# Minibinder variants against a Menderavirus glutaredoxin domain

A proline lying between two cysteines, at the start of a helix, is the landmark of this site on the glutaredoxin domain-containing protein from Menderavirus. The binder is a helical miniprotein of 87 residues.

Target sequence: MIVLYSMDGCPQCVTAENILKQRGLDYEVKKVGRDITRDELVALLPVGERQMPQFEIDGKIIGSINSFQAHMRGNQ

Starting design: SLVKKKAKRIAKELVKKAKNGDKEAIKLEAKIFGSMEFSEEEVENNAKVIKSFSEEELEKGFENQIELFDEEDLEKLIRMYEKVFGQ

Here is the predicted structure of the unmutated complex.
Amino acid sequence: MIVLYSMDGCPQCVTAENILKQRGLDYEVKKVGRDITRDELVALLPVGERQMPQFEIDGKIIGSINSFQAHMRGNQ
Amino acid sequence: SLVKKKAKRIAKELVKKAKNGDKEAIKLEAKIFGSMEFSEEEVENNAKVIKSFSEEELEKGFENQIELFDEEDLEKLIRMYEKVFGQ
């Protein structure tokens, strides 16, 4: 189960969702200010690794786009 | 904070540069806010995504992303910007 943590006005967040669509993956989007508060998201993220977007796979934060792409390569 | 105010001013400048097609600004935006480096092809694709937003949407979005950053991240943002565009 993939969760994409996103926010408005975020070009990299658009890119991340496009990658998920191109790979044909099922995912859920959680937007800051809509589905999760800033404080709630910060509590999930490592200190100093709070760039957007963030990918969660099976309940585990993986990182942003580069980390996700690396995860997918290593997982296949 | 004074560091956060400077970071927000820098973000506004990055928006203007990136919207005008400045490839160094587009690369820097990705490094600062996306924690990623783009190939030259990816830079062109990201430029198209950036153009799909208004300047106001991007400014507000980057300001909101800065609110997630701790002070060390903000200082890093400032150093990275000044290294590329500073005097």
């Amino acid at each position: 189960m993939i969760v994409l943590y996103s926010m408005d006005g975020c070009p990299q967040c658009v890119t991340a969702e496009n990658i998920l669509k191109q790979r044909g993956l099922d995912y859920e989007v959680k937007k800051v200010g809509r589905d999760i508060t800033r404080d709630e998201l910060v509590a999930l993220l490592p200190v100093g690794e709070r760039q957007m977007p963030q990918f969660e796979i099976d309940g585990k934060i993986i990182g942003s786009i580069n980390s996700f792409q690396a995860h997918m390569r290593g997982n296949q | 904070s004074l560091v956060k105010k400077k970071a927000k001013r820098i973000a506004k400048e990055l928006v203007k540069k990136a919207k005008n097609g400045d490839k160094e600004a587009i690369k820097l935006e990705a490094k600062i806010f996306g924690s990623m480096e783009f190939s030259e092809e990816e830079v062109e694709n990201n430029a198209k995504v950036i153009k799909s937003f208004s300047e106001e949407e991007l400014e507000k979005g980057f300001e909101n992303q800065i609110e997630l950053f701790d002070e060390e991240d903000l200082e890093k943002l400032i150093r990275m910007y000044e290294k590329v565009f500073g005097q």

Nothing here is measured in a lab: the structures are modelled, and every outcome is a computed prediction.

That proline is the target's Pro11, and the starting design surrounds it with Val49, Ile50, Phe53, Leu58 and Phe62. The binder's Leu68 and Phe69 lie against another patch, around target Arg50 to Met52. Each variant is made from the running best and compared with it. Below, residues belong to the binder unless marked as the target's.

## 1. Leu58Phe + Gln65Ala

This variant ranks worse than the starting design. Both swaps fall in helix 4, where Leu58 rests on target Pro11 and Gln65 on target Met7. The variant has no reliable modelled pose, so its contacts cannot be read. A larger ring may crowd the proline, or alanine may be too short to reach the methionine.

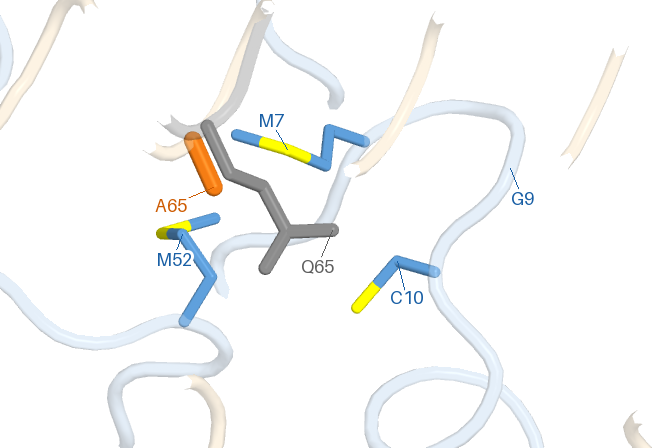
Gln65Ala beside target Met7, Gly9, Cys10 and Met52, with the old side chain gray, the new one orange and target residues blue, as in every close-up. The close-ups each come from a single predicted structure, whose polar contacts are dashed; only those that persist from model to model count as bonds in the text.

## 2. Ile32Leu + Phe62Tyr

Predicted affinity stays about the same. Leucine at position 32, in helix 2, only grazes target Gln51, as isoleucine does. Tyrosine keeps the contact that Phe62 makes with target Pro11. Both swaps preserve the character of the side chain, which probably explains the indifference.

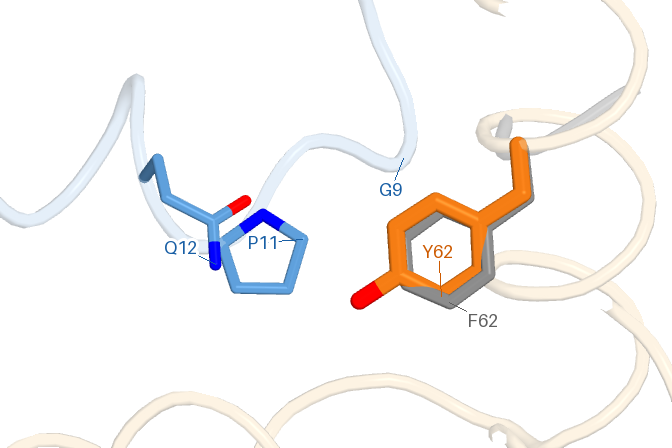
Phe62Tyr with target Gly9, Pro11 and Gln12.

## 3. Phe33Asp + Gln65Tyr

The pair is predicted to diminish binding. Phe33, in helix 2, forms a backbone-to-backbone hydrogen bond with target Met52, whereas aspartate lies against target Gln12 instead. Tyr65 still reaches target Met7, but Phe53 loses target Cys10 and Phe62 loses target Pro11. Either a charge in place of a hydrophobic ring or the extra bulk at 65 could be unsettling the packing.

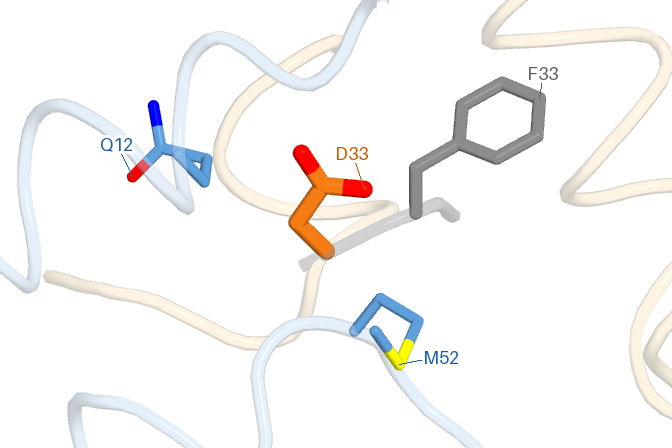
Phe33Asp with target Gln12 and Met52.

## 4. Glu67Gln + Asp70Leu

The ranking barely moves. Gln67, in helix 4, stays against target Arg38 and adds a hydrogen bond from its own backbone. In the following loop, leucine leans on target Arg50, which Asp70 hardly reaches. The backbone bond between Phe33 and target Met52 disappears, so gains and losses may cancel. Neither acidic side chain seems essential in the starting design.

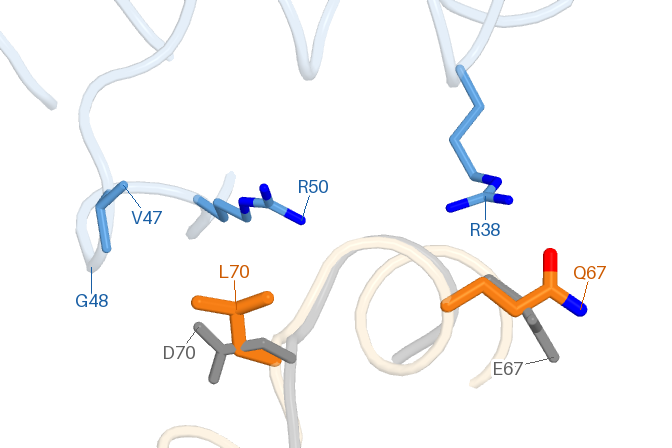
Asp70Leu and Glu67Gln with target Arg38, Val47, Gly48 and Arg50.

## 5. Ala30Val + Phe69His

These swaps leave predicted affinity essentially unchanged. Position 30, in helix 2, skims target Gln12 with either side chain. Histidine keeps the contact of loop residue Phe69 with target Gln51 and extends it to target Arg50. A flat ring, even a polar one, appears adequate against these long side chains.

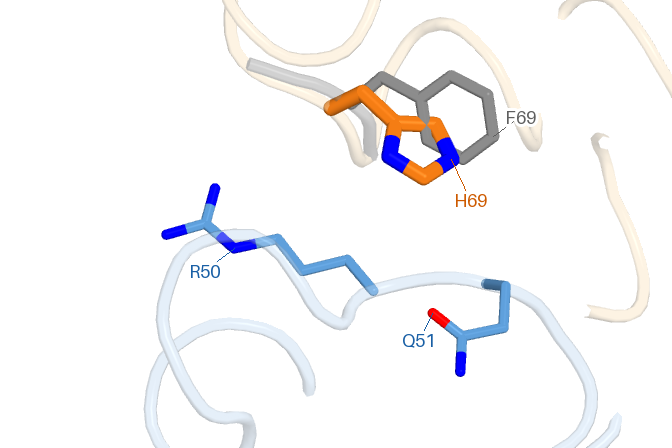
Phe69His with target Arg50 and Gln51.

## 6. Val49Pro + Glu67Asp

The variant ranks level with the running best. Val49, in helix 3, covers target Pro11 and Val14, while proline makes no lasting contact. Asp67 gains a salt bridge to target Arg38, and Glu42 finds target Ile19, Arg23 and Gln69. These new contacts may offset the lost hydrophobic packing, so the tie does not show that valine is dispensable.

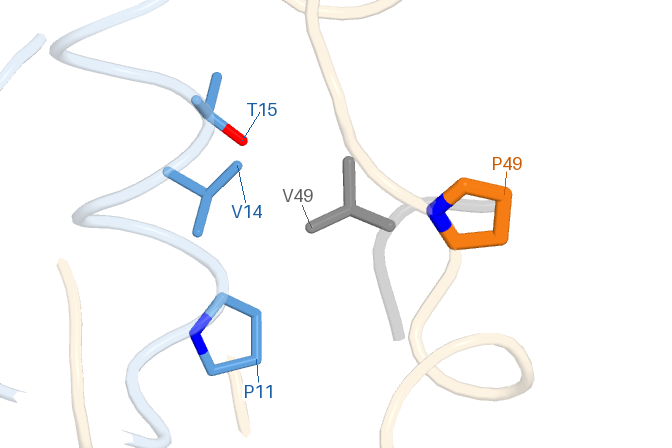
Val49Pro with target Pro11, Val14 and Thr15.

## 7. Phe33Leu + Met36Gln

No clear change in binding is predicted. Leu33 retains the backbone bond to target Met52, and Gln36, in the loop after helix 2, lies on target Ile65 just as methionine does. Leucine remains hydrophobic and glutamine is about as long and flexible as methionine, which may be enough here.

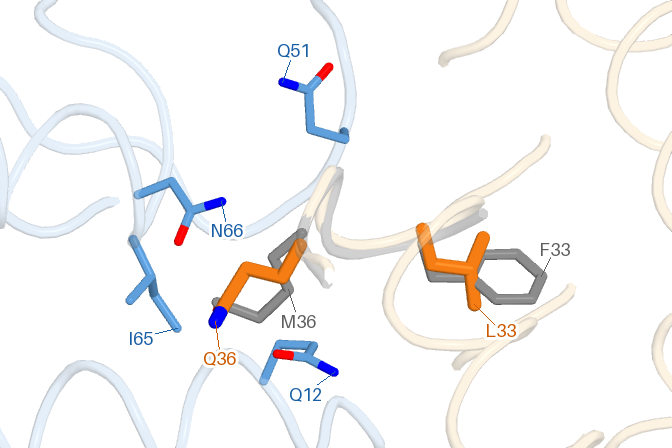
Met36Gln and Phe33Leu with target Gln12, Gln51, Ile65 and Asn66.

## 8. Glu37Ser + Glu67Asp

Predicted affinity holds roughly steady. Loop position 37 sits at the fringe of target Asn66 before and after. Asp67 now scarcely meets target Arg38, so the salt bridge of variant 6 is not a dependable result of that swap. Asp70 and Glu72 pick up target Gly48, perhaps compensating for contacts lost at Phe33 and Ser35.

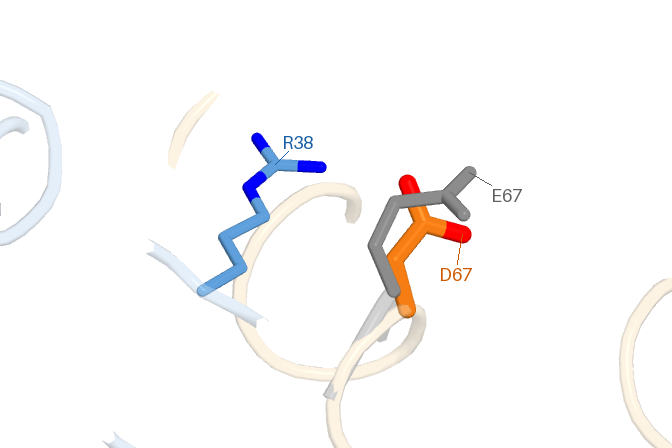
Glu67Asp with target Arg38.

## 9. Glu29Met + Asn46Ser

This pair ranks about the same as the running best. Methionine gives up the hydrogen bond from Glu29, in helix 2, to target Gln12. Serine in helix 3 supplies one to that same glutamine, which Asn46 only brushes. The target residue seems to trade one polar partner for another.

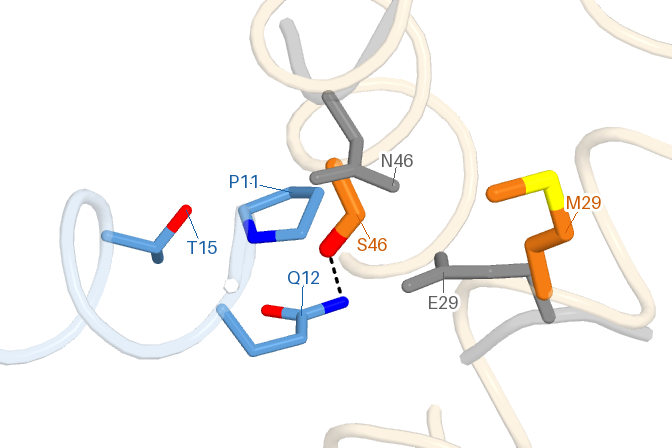
Asn46Ser and Glu29Met with target Pro11, Gln12 and Thr15.

## 10. Leu68Trp + Asp73Leu

The effect on predicted affinity is negligible. Trp68 keeps leucine's contacts with target Arg38 and Met52 and its backbone bond to target Arg50, and also spreads onto target Val32. Position 73, in helix 5, goes from skirting target Gly48 to lying on target Gln51. Meanwhile Glu29 and Glu67 lose their partners. There appears to be room for a large ring at 68, with no net reward in this pairing.

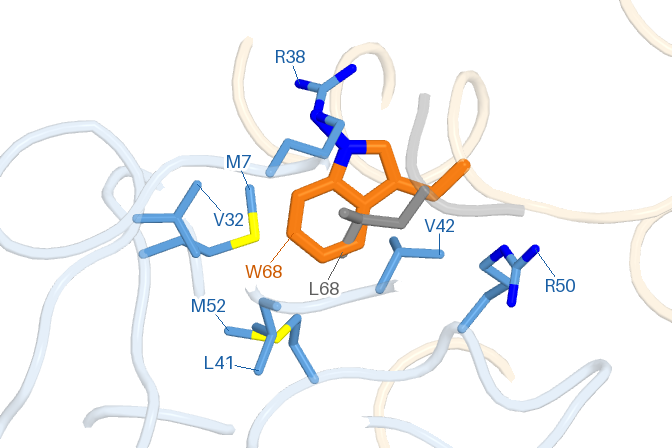
Leu68Trp with target Met7, Val32, Arg38, Leu41, Val42, Arg50 and Met52.

## 11. Ser35Asn + Asn46Glu

Predicted affinity increases, and this variant becomes the running best. Loop residue Asn35 keeps serine's contact with target Gln51 and adds a bond from its backbone to target Asn66. Where Asn46 only brushes the target helix, Glu46 lies on target Pro11 and hydrogen bonds to target Thr15 and the backbone of target Gln12.

Backbone NH groups at the start of a helix lack their usual partners and welcome a carboxylate, and glutamate may have the reach that asparagine and serine lack. Neither swap is tried alone, however, so the gain belongs to the pair.

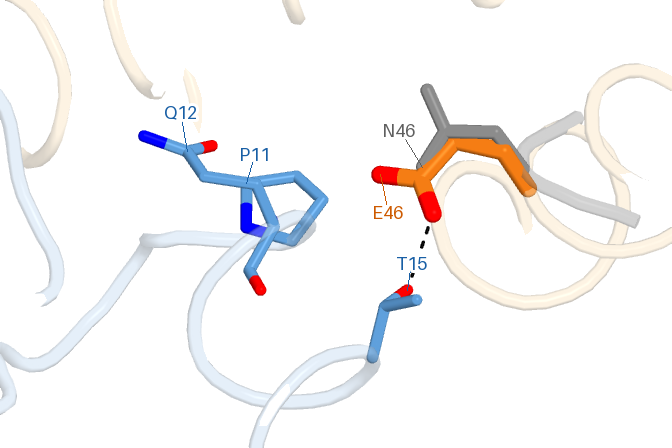
Asn46Glu with target Pro11, Gln12 and Thr15.

## 12. Phe38Tyr + Leu58Trp

The variant ranks worse than the new running best. Loop residue Phe38 rests on target Thr15, but tyrosine leaves it and only grazes target Gln12. Trp58 still meets target Pro11, while the bond from Asn35 to target Asn66 is lost. Together with variant 1, this suggests that aromatic bulk suits position 58 poorly, although both cases involve a second swap.

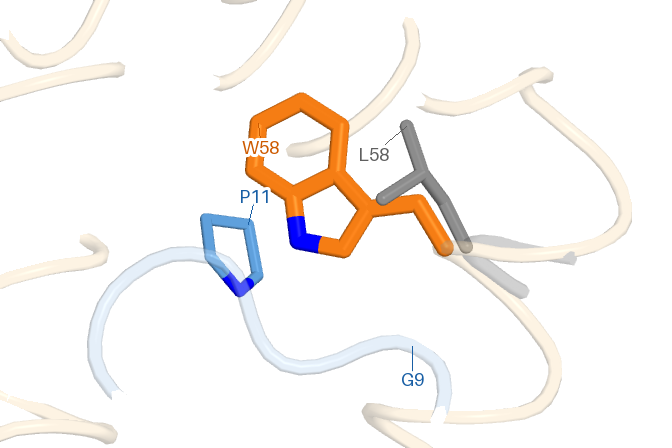
Leu58Trp with target Gly9 and Pro11.

## 13. Asn35Ile + Met36Phe

Predicted affinity is lower. Ile35 settles on target Gln12 and Ile65, abandoning target Gln51 and the backbone bond to target Asn66. Phe36 loses methionine's hold on target Gln12 and Ile65 and ends up at the edge of target Asn66. A branched side chain next to a rigid ring may keep this loop from following the target surface.

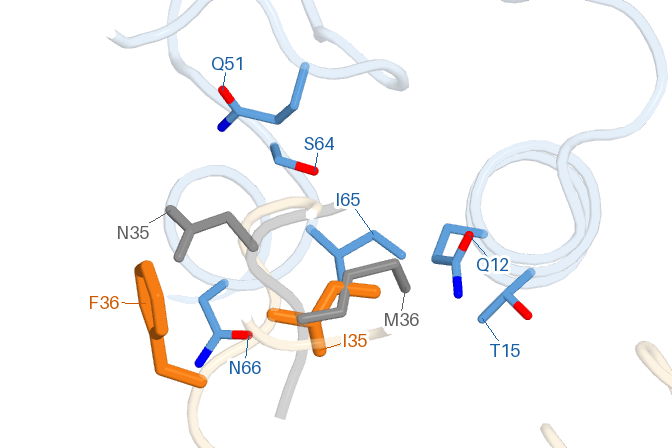
Asn35Ile and Met36Phe with target Gln12, Thr15, Gln51, Ser64, Ile65 and Asn66.

## 14. Glu37Leu + Phe62Ile

These swaps are predicted to boost binding greatly, and both are carried into the running best. Leu37 has no persistent target contact, where glutamate grazes target Asn66. Ile62 gives up phenylalanine's contact with target Pro11 and merely skims target Gly9.

The swapped residues' own contacts do not explain the gain. Elsewhere, Glu29 regains its hydrogen bond to target Gln12 and Phe33 moves against that residue, giving up its backbone bonds. A smaller side chain at 62 may let the binder seat differently, or leucine may reshape the loop.

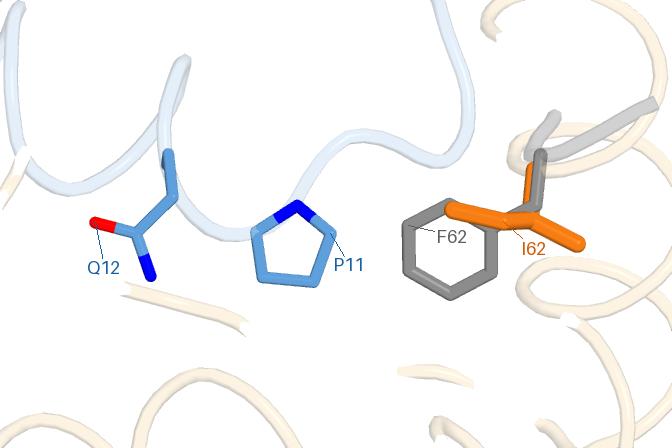
Phe62Ile with target Pro11 and Gln12.

## 15. Phe53Asp + Glu72Met

Predicted affinity decreases sharply. Phe53, in the loop after helix 3, covers target Gly9, Cys10, Pro11 and Val14, while aspartate barely reaches the glycine. Met72, in helix 5, keeps glutamate's contact with target Gly48. Replacing a broad hydrophobic cover with a small charged group is the likelier cause, though the lost charge at 72 may contribute.

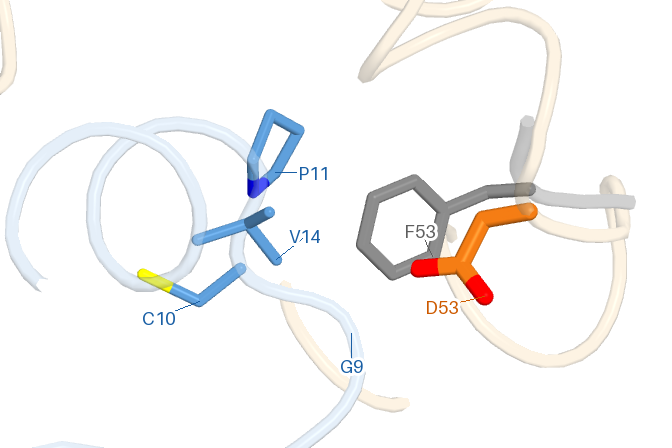
Phe53Asp with target Gly9, Cys10, Pro11 and Val14.

## 16. Ile32Pro + Phe69Arg

This variant ranks far worse. Pro32 loses isoleucine's faint contact with target Gln51. Nearby, Glu29 lets go of target Gln12 and Gly34 loses its backbone bond to target Ile65, consistent with proline distorting helix 2. Arg69 still lies on target Arg50 and Gln51, but places a positive charge beside another, which could also be costly.

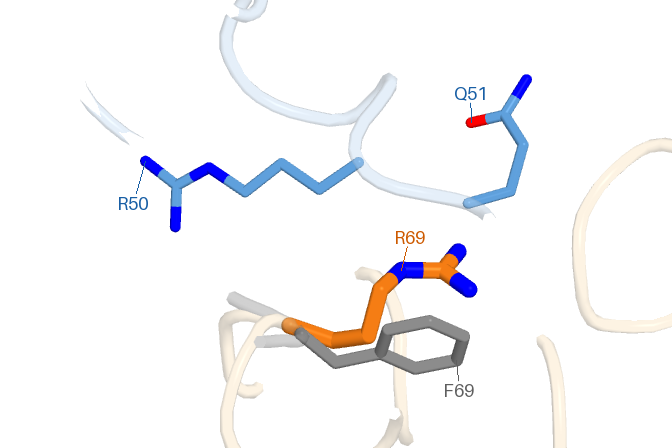
Phe69Arg with target Arg50 and Gln51.

## 17. Ile32Thr + Glu72Phe

Predicted affinity is much lower. Threonine grazes target Gln51 just as isoleucine does, and Phe72 shifts from target Gly48 to target Val47. Phe33 comes off target Gln12 and Gln51. Since leucine is tolerated at 32, a sizeable hydrophobic residue there may support the end of helix 2. This is also another large drop in which Glu72 is replaced, so the cause remains open.

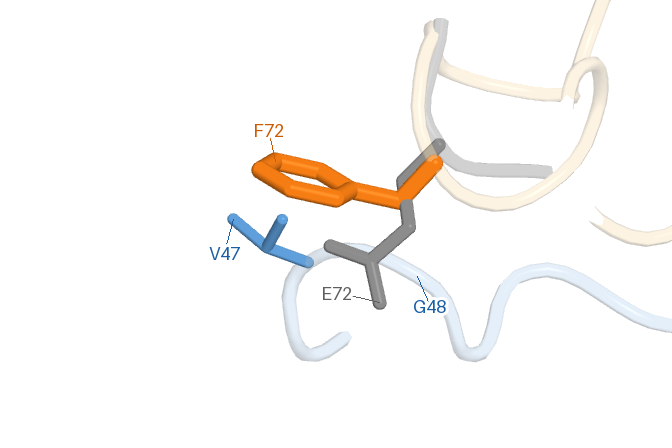
Glu72Phe with target Val47 and Gly48.

## 18. Glu57Asn + Asp70Asn

The pair is predicted to diminish binding substantially. Position 57, in helix 4, stays marginal to target Gly9. In the running best, Asp70 forms a salt bridge with target Arg50 and a hydrogen bond to the backbone of target Gly48, and neutral asparagine keeps neither. That loss is a plausible cause. It also fits variant 4, where replacing Asp70 in a design without the salt bridge has no evident cost.

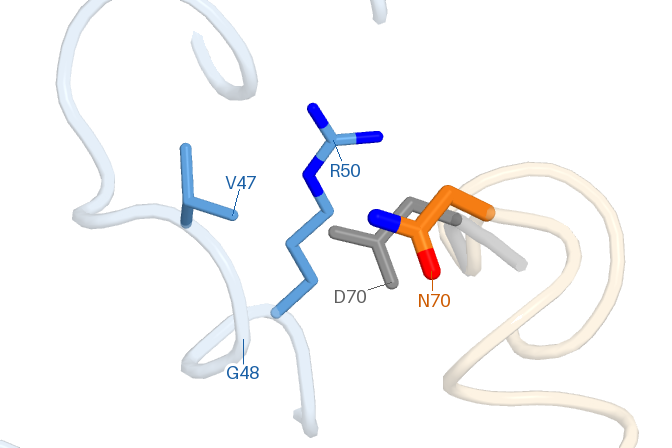
Asp70Asn with target Val47, Gly48 and Arg50.

## 19. Phe33Ser + Met36Trp

Predicted affinity falls steeply. Ser33 still touches target Gln12 and adds hydrogen bonds to target Met52 and Ser64, but loses phenylalanine's contact with target Gln51. Trp36 keeps the backbone bond to target Asn66. Glu29 parts from target Gln12, and Gly34 from target Ile65. The new bonds apparently cannot make up for a missing hydrophobic side chain at 33, a bulky ring at 36, or both.

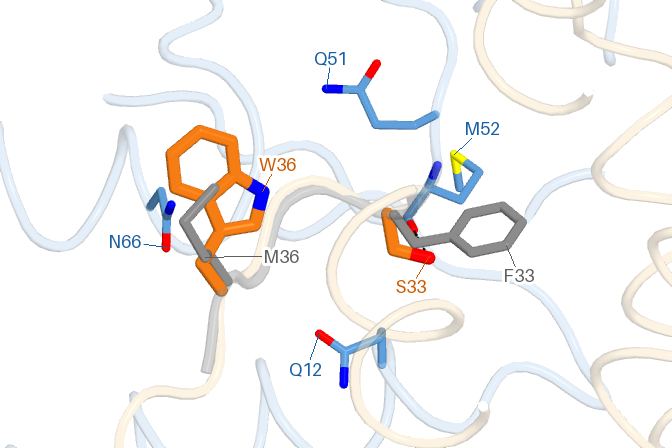
Phe33Ser and Met36Trp with target Gln12, Gln51, Met52 and Asn66.

## The final design and what the target favors

Variant 14 is the best overall, carrying Ser35Asn + Glu37Leu + Asn46Glu + Phe62Ile. It ranks far better than the starting design, and its interface is predicted with confidence.

Final design: SLVKKKAKRIAKELVKKAKNGDKEAIKLEAKIFGNMLFSEEEVENEAKVIKSFSEEELEKGIENQIELFDEEDLEKLIRMYEKVFGQ

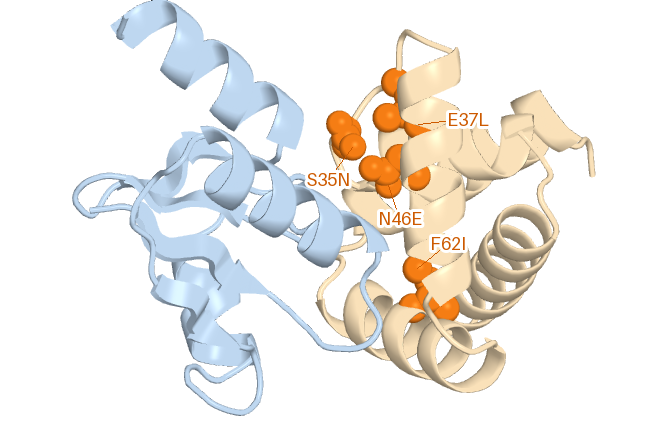
The whole final complex, with the target pale blue, the binder pale orange and the side chains that differ from the start as orange spheres.

Because swaps come in pairs, preferences at single positions are inferences. The predictions favor a hydrophobic cover over target Pro11 and Val14, built from Val49, Ile50, Phe53 and Leu58. Isoleucine at 62, paired with leucine at 37, ranks well above the original residues.

Around that cover, the models favor polar partners: Glu29, Asn35 and Glu46 for target Gln12, with Glu46 also reaching target Thr15, and Gln65 for the backbone of target Gly9. Hydrophobic side chains suit positions 32 and 33, and the backbone of Gly34 and Met36 bonds to the stretch from target Ser64 to Asn66.

On the other patch, Leu68 fits among target Met7, Arg38, Val42 and Met52, with a flat ring at 69 beside it. Acidic side chains at 70, 72 and 73 line the target loop from Gly48 to Arg50, with Asp70 supplying the salt bridge.

The predictions argue against aromatic bulk at 36 or 58, small polar residues at 33 or 53, proline or threonine at 32, alanine or tyrosine at 65, arginine at 69, and removing the charge at 70 or 72 once that loop is engaged.